# Mutational analysis of a nanobody designed against FlgB

The nanobody (VHH) covered a helical surface of the flagellar basal body rod protein FlgB from Planctomycetota, where leucine and isoleucine side chains lay among charged and polar ones. All structures and all effects on binding described here were computed, and none was measured.

Target sequence: MGLSDTNVVLLSKLLDLTATKNKVIANNIANVNTPGYKKSDVSFEKELIKAVESKDIRKIQNLQESISVSNAKGTRKSGNNVDLDQELVSFYQMSDRHNIYLEILSQKFKGMIAAIQGK

Starting binder sequence: QVQLQESGGGLVQPGGSLRLSCAASGSTFNIIFTGWYRQAPGKQREQVATIDIDGDTLYADSVKGRFTISRDNAKNTVYLQMNSLKPEDTAVYYCNAISLIRRRKLEQSWGQGTQVTVSS

Structure prediction before any mutation:
């Protein structure tokens, strides 16, 4: 990796984490009508922040997200705590964030590929 | 949470110049990535220019050589100097930031946008 290795590693990890988050949100949405279903959530920010502050590329690369069942209050008699509107908003927001990371990383790689090809 | 305020848009003739500003405010934060994006009516949002925490800049091919992104850390402000403007640059320009809030939370923020119109 070049002189920006930490930022490239960070962006790559953020892409993985946001993709995982969106998969979990999509599963919650798919279970909006499943009796007794409790939505899952993805946590990664605490560990990511520690890794970024240490500037340790290996800690960033090896970071493991946490997936847990949410304690969020639900009012539905079925016991399901999925709020479809909230999950949809979260899905679009995380997708938007994912696209921002992808655009930044793609431009970094585009410059690297062009240099290799002599362009 | 971080709030972003754009300014500096307006109407300009082809070949003209504008300077956009994006002032960041809020709780204690560090900006990791920030930049400018634009969206013309009926088109998808596109990246214009970004600057990372190390000061490395990236530009879309369509604006390279004409636009310059810069940052004033003392003012928590990011600028986009737009020279040699073309009608194709007409869009709403949005500021974006990926920030660490109080060393606890990674947050994405968007400004509300500023209109840039380039017409003869």
């Amino acid at each position: 990796m070049g002189l920006s290795d930490t930022n490239v590693v960070l962006l790559s990890k953020l892409l993985d984490l946001t993709a995982t988050k969106n998969k979990v949100i999509a599963n919650n949405i798919a279970n909006v009508n499943t009796p007794g279903y409790k939505k899952s959530d993805v946590s990664f920010e605490k560990e990511l922040i520690k890794a970024v502050e240490s500037k340790d590329i290996r800690k960033i690369q090896n970071l493991q997200e946490s997936i847990s069942v949410s304690n969020a209050k639900g009012t539905r008699k079925s016991g399901n705590n999925v709020d479809l509107d909230q999950e949809l908003v979260s899905f679009y927001q995380m997708s938007d964030r994912h696209n921002i990371y992808l655009e930044i990383l793609s431009q970094k790689f585009k410059g690297m590929i062009a240099a290799i090809q002599g362009k | 949470q971080v709030q972003l305020q754009e300014s500096g848009g307006g109407l300009v003739q082809p070949g003209g110049s504008l300077r956009l500003s994006c002032a960041a405010s809020g709780s204690t934060f560090n900006i990791i990535f920030t930049g400018w994006y634009r969206q013309a009516p009926g088109k998808q949002r596109e990246q214009v220019a970004t600057i990372d925490i190390d000061g490395d800049t990236l530009y879309a091919d369509s604006v390279k050589g004409r636009f310059t992104i810069s940052r004033d850390n003392a003012k928590n402000t990011v600028y986009l100097q737009m020279n040699s403007l073309k009608p194709e640059d007409t869009a709403v320009y949005y500021c974006n930031a990926i920030s660490l809030i109080r060393r606890r939370k990674l947050e994405q923020s968007w400004g509300q946008g500023t209109q840039v119109t380039v017409s003869s």

Residues were numbered sequentially along each chain, not by an antibody scheme. In the starting model, all three binding loops (CDR1 to CDR3) reached the target. The binder's framework also took part, with Y37 and W110 against target I100 and R45 in a salt bridge with target D96. Each mutant was made from the running best, initially the starting design.

## 1. F33L, I98W, Q108Y

The binder was modified through F33L, I98W and Q108Y, and its predicted affinity fell sharply. F33 in CDR1 had rested against target L10, L11 and I104. In CDR3, I98 had met target Y101, while Q108 had hydrogen-bonded to target D96 and lain against target R97. The mutant could not be placed reliably. Shrinking one packed side chain while enlarging two others may have spoiled the fit.

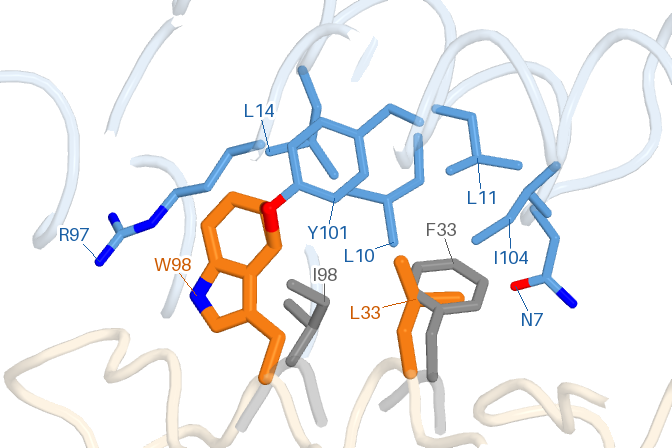
F33L and I98W near target L10, L11, Y101 and I104, with old side chains in gray, new ones in orange and target residues in blue. Here and below, any dashes link polar atoms that lie close in one sampled model; some don't hold up in repeat predictions, and the text doesn't count them.

## 2. D54Y, D56F

D54Y and D56F left the binder's predicted hold on the target far looser than that of the running best. In CDR2, D54 had hydrogen-bonded to target N7, whereas D56 had no regular partner. No dependable complex emerged. Exchanging two carboxylates for aromatic rings plausibly cost that bond and put bulk beside a polar patch.

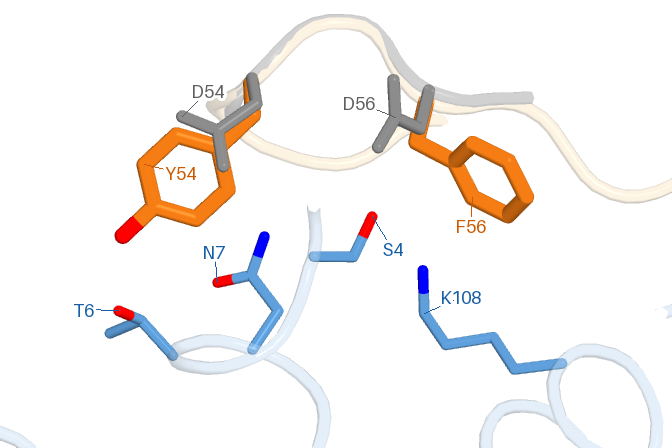
D54Y and D56F, overlaid on the earlier pose, near target S4, T6, N7 and K108.

## 3. N30R, D56S, Q108N

The N30R, D56S, Q108N mutant was predicted to bind the target far worse. Of the three replaced residues, only Q108 had made consistent contacts, with target D96 and R97. Asparagine retained the amide on a shorter chain and may have fallen short of target D96, although the mutant's position was too uncertain to confirm this.

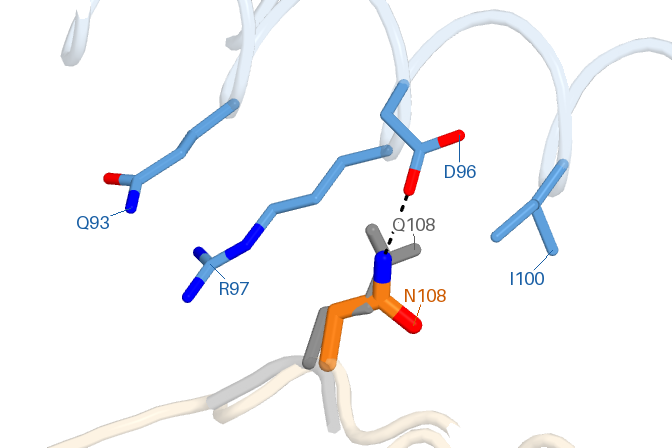
Q108N beside target Q93, D96, R97 and I100.

## 4. I32A, D52T, L106N

As for I32A, D52T and L106N, the modelled binding was much looser. D52 in CDR2 had formed a hydrogen bond with target N7 and a salt bridge with target K108. L106 in CDR3 had leaned on target L14, and I32 in CDR1 had grazed target L10. The mutations removed a charge and hydrophobic surface together, and no clear binding mode remained to show which loss mattered.

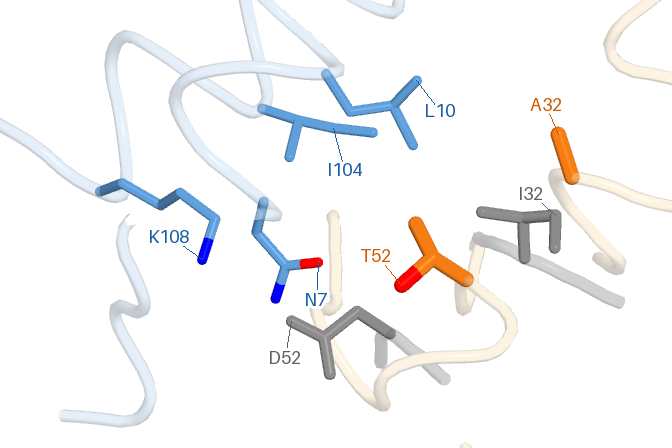
D52T and I32A with target N7, L10, I104 and K108.

## 5. F33L, R104S, L106W

Where F33L, R104S and L106W were made, computed affinity dropped steeply. Binder F33 and L106 had together covered target L10, L11 and L14, while R104 in CDR3 had only brushed target E45 and I49. The new contacts could not be established, but a smaller residue at 33 and a larger one at 106 may have matched this leucine patch poorly.

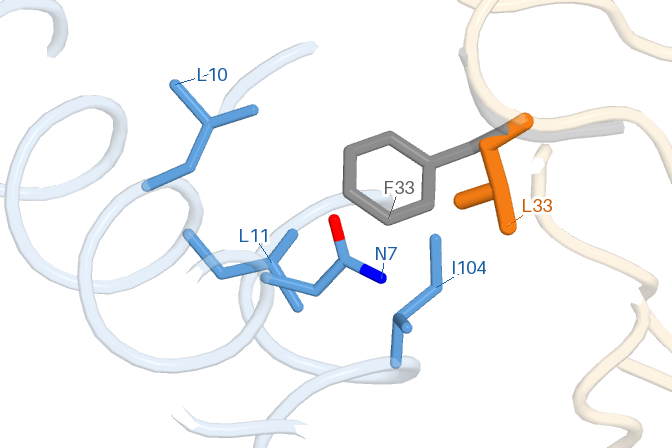
F33L, overlaid on the earlier pose, with target N7, L10, L11 and I104.

## 6. F33L, D52S

Through F33L and D52S, the binder lost much of its predicted affinity. Leucine lacked the broad ring that F33 had presented to target L10, L11 and I104, and serine could not reproduce the salt bridge to target K108. The model gave no trustworthy arrangement, and either change could have been responsible.

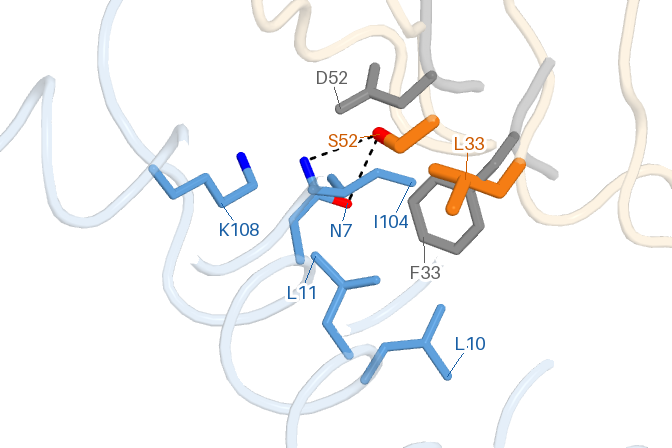
F33L and D52S near target N7, L10, L11, I104 and K108.

## 7. L58N, R104Y, Q108N

L58N, R104Y and Q108N left the expected grip on the target much weaker. L58 in CDR2 had lain along target Q107 and K108, binder Q108 had engaged target D96 and R97, and binder R104 had been marginal. The mutant had no well-defined placement. The two asparagines may have sacrificed nonpolar packing at one site and hydrogen-bonding reach at the other.

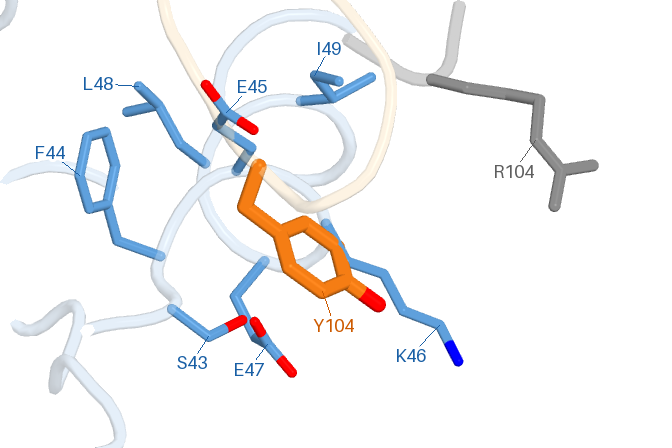
R104Y, overlaid on the earlier pose, beside target residues S43 to I49.

## 8. F33Y, I98F

The F33Y, I98F mutant bound far worse in the prediction. Both original side chains had occupied hydrophobic sites, F33 on target L10, L11 and I104, and I98 on target Y101. An added hydroxyl might have been costly to bury, and a new ring might have crowded the site, but there was no reliable complex in which to check either idea.

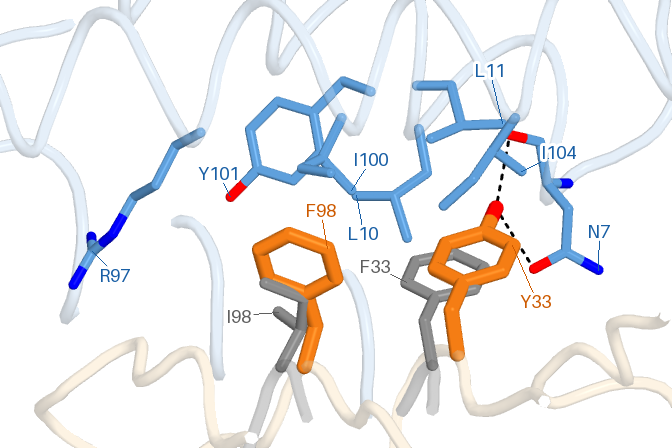
F33Y and I98F with target L10, L11, I100, Y101 and I104.

## 9. F33W, D54E, D56V

With F33W, D54E and D56V, the binder was expected to hold the target much more loosely. Tryptophan may have been too large for the space among target L10, L11 and I104, and the longer glutamate may have misaligned the hydrogen bond to target N7. Binder D56 had no stable contact to lose. The mutant's geometry remained uncertain.

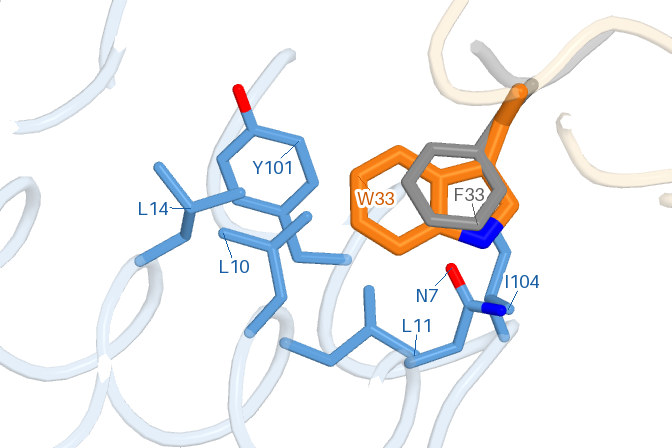
F33W among target L10, L11, L14, Y101 and I104.

## 10. N96A, L100D

Where N96A and L100D were introduced, predicted affinity declined greatly. In CDR3, N96 had made only glancing contact with target I100, while L100 had sat against target I49. The mutant's orientation was unresolved. Aspartate probably suited neither that hydrophobic partner nor the negative charge of nearby target E53.

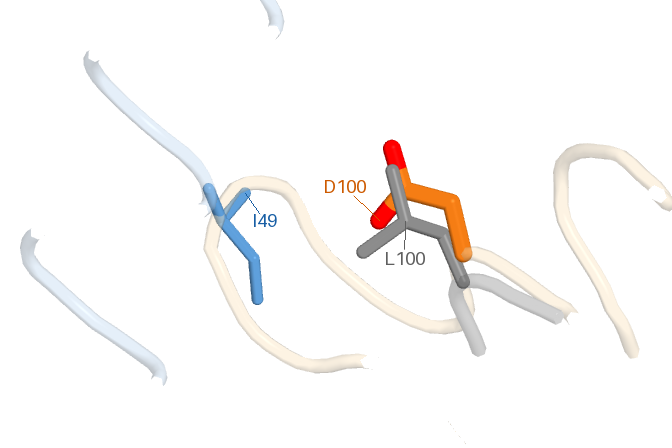
L100D, overlaid on the earlier pose, beside target I49.

## 11. N30R, L100Y

The binder was altered through N30R and L100Y, and its predicted affinity rose sharply. Binder Y100 kept the leucine's contact with target I49 and also reached target E53, packing against it and forming a hydrogen bond. Position 30 in CDR1 had no regular partner before or after, so the contacts pointed to the tyrosine, although it was not tested alone. Elsewhere, binder D52 and I53 gained contacts with target N7 and binder L106 met target I49, while binder Q47 lost its packing with target E103. This mutant became the running best.

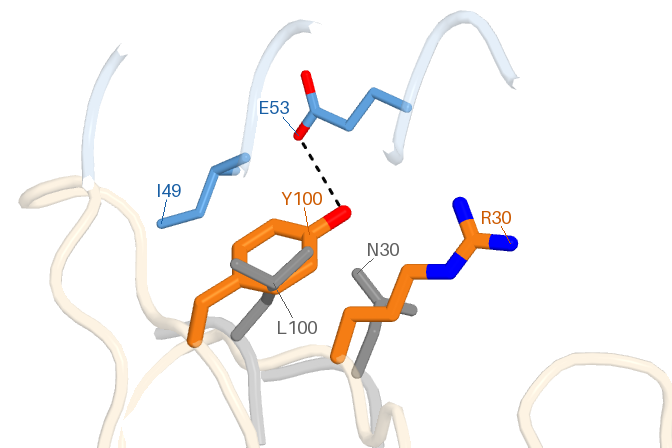
L100Y and N30R with target I49 and E53.

## 12. I53T, I98L

I53T and I98L left the modelled hold far looser than that of the running best. In CDR2, I53 had both packed against target N7 and bonded to it through the backbone, whereas T53 made only a hydrogen bond. Binder L98 still met target Y101. Despite some new packing elsewhere, binder F33 lost target L10, binder Y37 lost target I100, and binder Y100 lost its hydrogen bond to target E53. Small changes of shape may thus have shifted the wider interface.

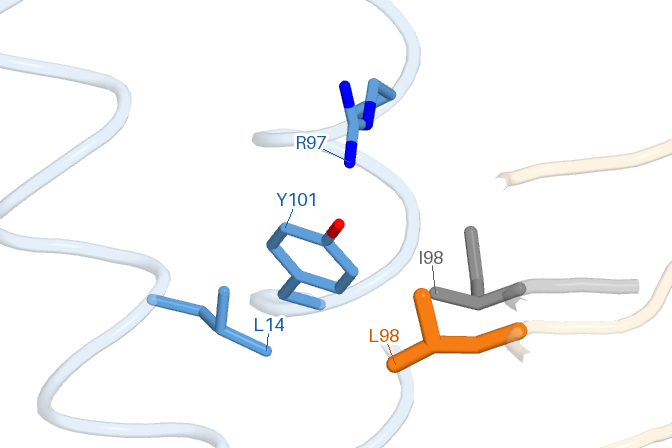
I98L near target L14, R97 and Y101.

## 13. T28I, I32Y, R104Y

The T28I, I32Y, R104Y mutant was predicted to bind better. Whereas binder I32 had only grazed target L10, Y32 lay against target V52 and E53 and hydrogen-bonded to the latter. Binder Y104 replaced a loosely engaged arginine and packed against target K46, I49 and K50, its ring plausibly suiting the isoleucine and the nonpolar stems of the lysines. I28 in CDR1, like the threonine, had no lasting contact. Target E53 also gained a salt bridge with binder R30 and lost its hydrogen bond with binder Y100. All three mutations were carried forward.

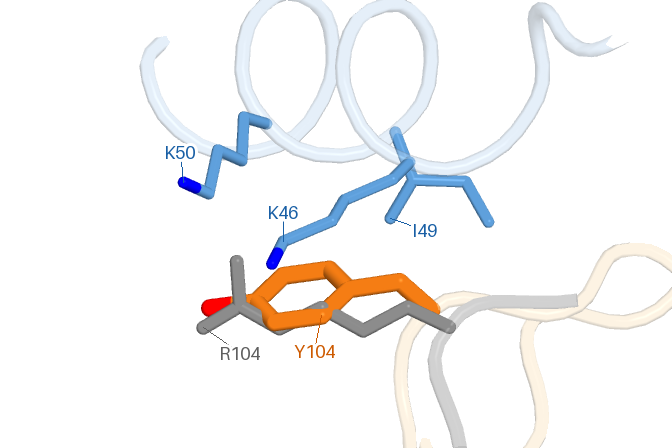
R104Y with target K46, I49 and K50.

## 14. F33W, D54S

In the case of F33W and D54S, computed binding was much looser. Binder F33 had still occupied the site on target L10, L11 and I104, and binder D54 had hydrogen-bonded to target N7 while lying near the like charge of target D5. No convincing complex was obtained. Any relief of that repulsion was perhaps outweighed by a lost bond or an oversized ring.

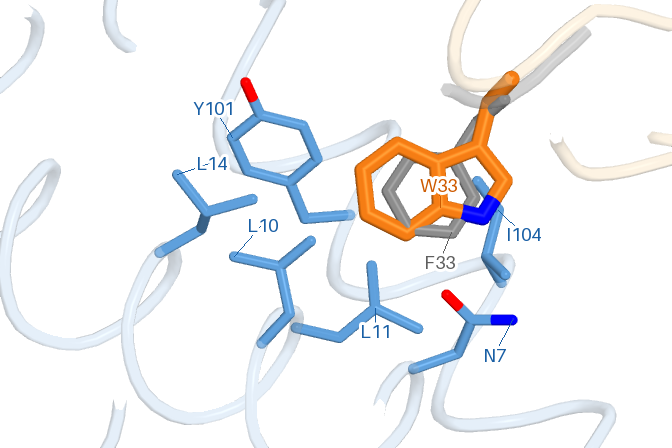
F33W near target L10, L11, L14, Y101 and I104.

## 15. D52L, Y100R

Where D52L and Y100R were made, predicted affinity climbed. Binder R100 preserved the packing against target I49 and E53 and added a salt bridge to the latter, consistent with a long aliphatic stem ending in a positive charge. Binder L52 stayed against target N7 but gave up its hydrogen bond there and its salt bridge to target K108. Binder D56 took over that salt bridge, which may have offset the loss. In addition, binder T50 met target I104 and binder Y59 formed a backbone hydrogen bond with target Q107. The pair, whose effects were not separated, entered the running best.

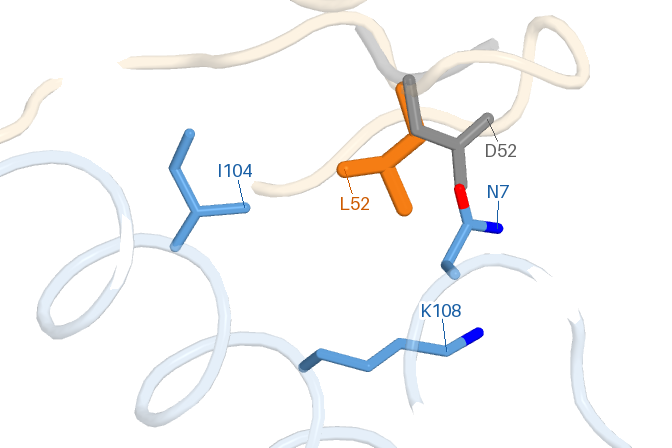
D52L with target N7, I104 and K108.

## 16. F33L, L52V

Through F33L and L52V, the binder's expected affinity fell steeply. Binder F33 had by then contacted target Y101 as well as L10, L11 and I104, and binder L52 had rested on target N7. Both replacements were smaller and may have left gaps, though the mutant could not be positioned with any certainty.

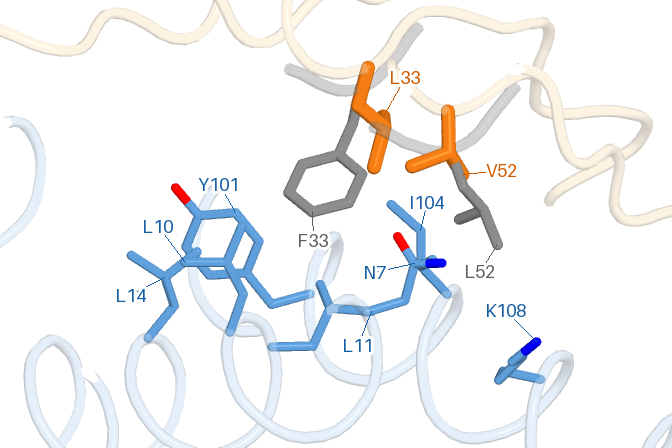
F33L and L52V, overlaid on the earlier pose, near target N7, L10, L11, Y101 and I104.

## 17. Y32H, Y59I

Y32H and Y59I left the predicted grip far weaker. Binder Y32 had engaged target V52 and E53, and binder Y59 had made a backbone hydrogen bond with target Q107. The mutant adopted a different pose, in which H32 packed against and hydrogen-bonded to target Y92, and I59 had no regular partner. One or both tyrosines may have helped to fix the earlier orientation.

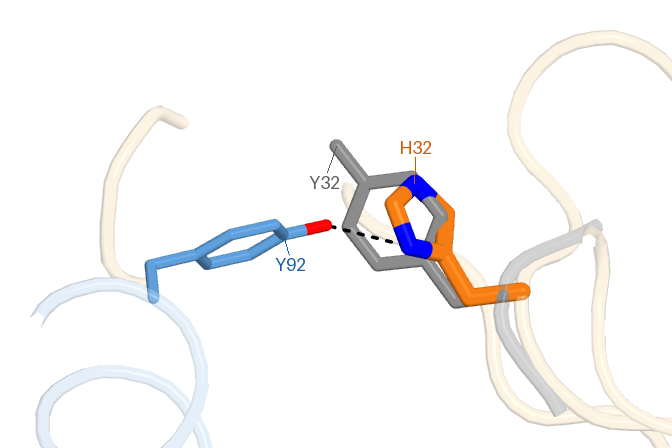
Y32H beside target Y92, with the old binder overlaid on the new pose.

## 18. Y32E, D54T

The Y32E, D54T mutant was computed to bind far worse. Glutamate replaced a ring that had covered target V52 and hydrogen-bonded to target E53, probably setting two negative charges side by side. Threonine may also have weakened the bond from binder position 54 to target N7. The complex was too poorly defined to distinguish these effects.

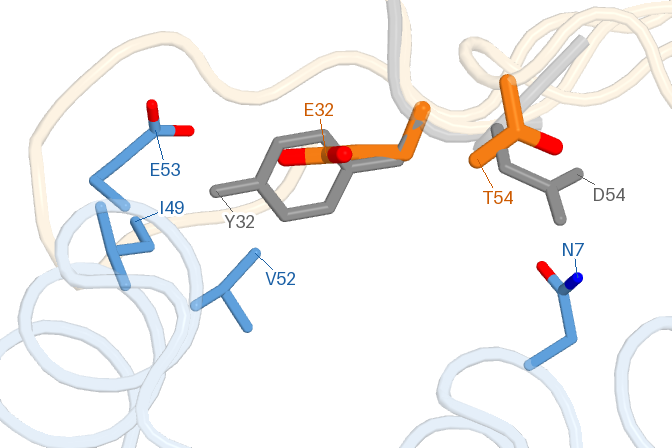
Y32E and D54T, overlaid on the earlier pose, with target N7, I49, V52 and E53.

## Final design and the preferences of the target

The best design overall was mutant 15, which carried T28I, N30R, I32Y, D52L, L100R and R104Y relative to the start. It was predicted to bind far better than the starting design, and its interface was modelled with confidence.

Final binder sequence: QVQLQESGGGLVQPGGSLRLSCAASGSIFRIYFTGWYRQAPGKQREQVATILIDGDTLYADSVKGRFTISRDNAKNTVYLQMNSLKPEDTAVYYCNAISRIRRYKLEQSWGQGTQVTVSS

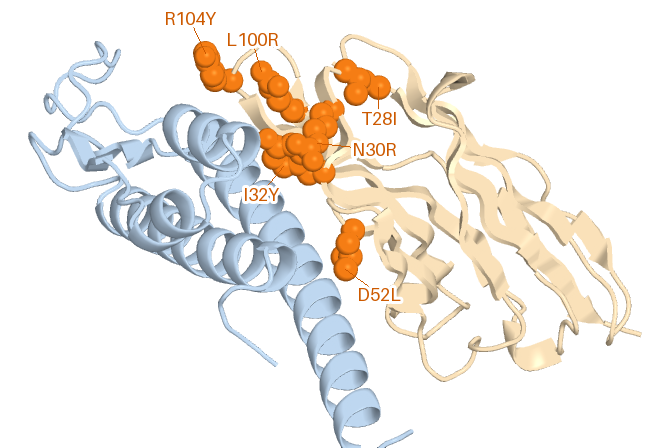
The final complex, with the target in pale blue, the binder in pale orange and the side chains that differ from the start as orange spheres.

The predictions favored a closely fitted hydrophobic center, with binder F33 on target L10, L11, Y101 and I104, binder I98 on target Y101, and binder Y37 and W110 on target I100. Around it, binder R45 and Q108 supplied polar partners for target D96. In CDR2, L52, I53 and D54 surrounded target N7, D56 paired with target K108, and L58 lay along target I104, Q107 and K108.

Every predicted gain brought new contacts with the target helix from K46 to E53. There the models favored tyrosines at binder positions 32 and 104 and arginines at 30 and 100, which together covered target I49 and V52 and offered hydrogen bonding and positive charge to target E53.

The predictions argued against acidic residues at binder positions 32 and 100, against shortening binder Q108, and against replacing binder F33, D54 or I98. Every mutant with such a change fared far worse, although each also carried other mutations, so these preferences remained inferences.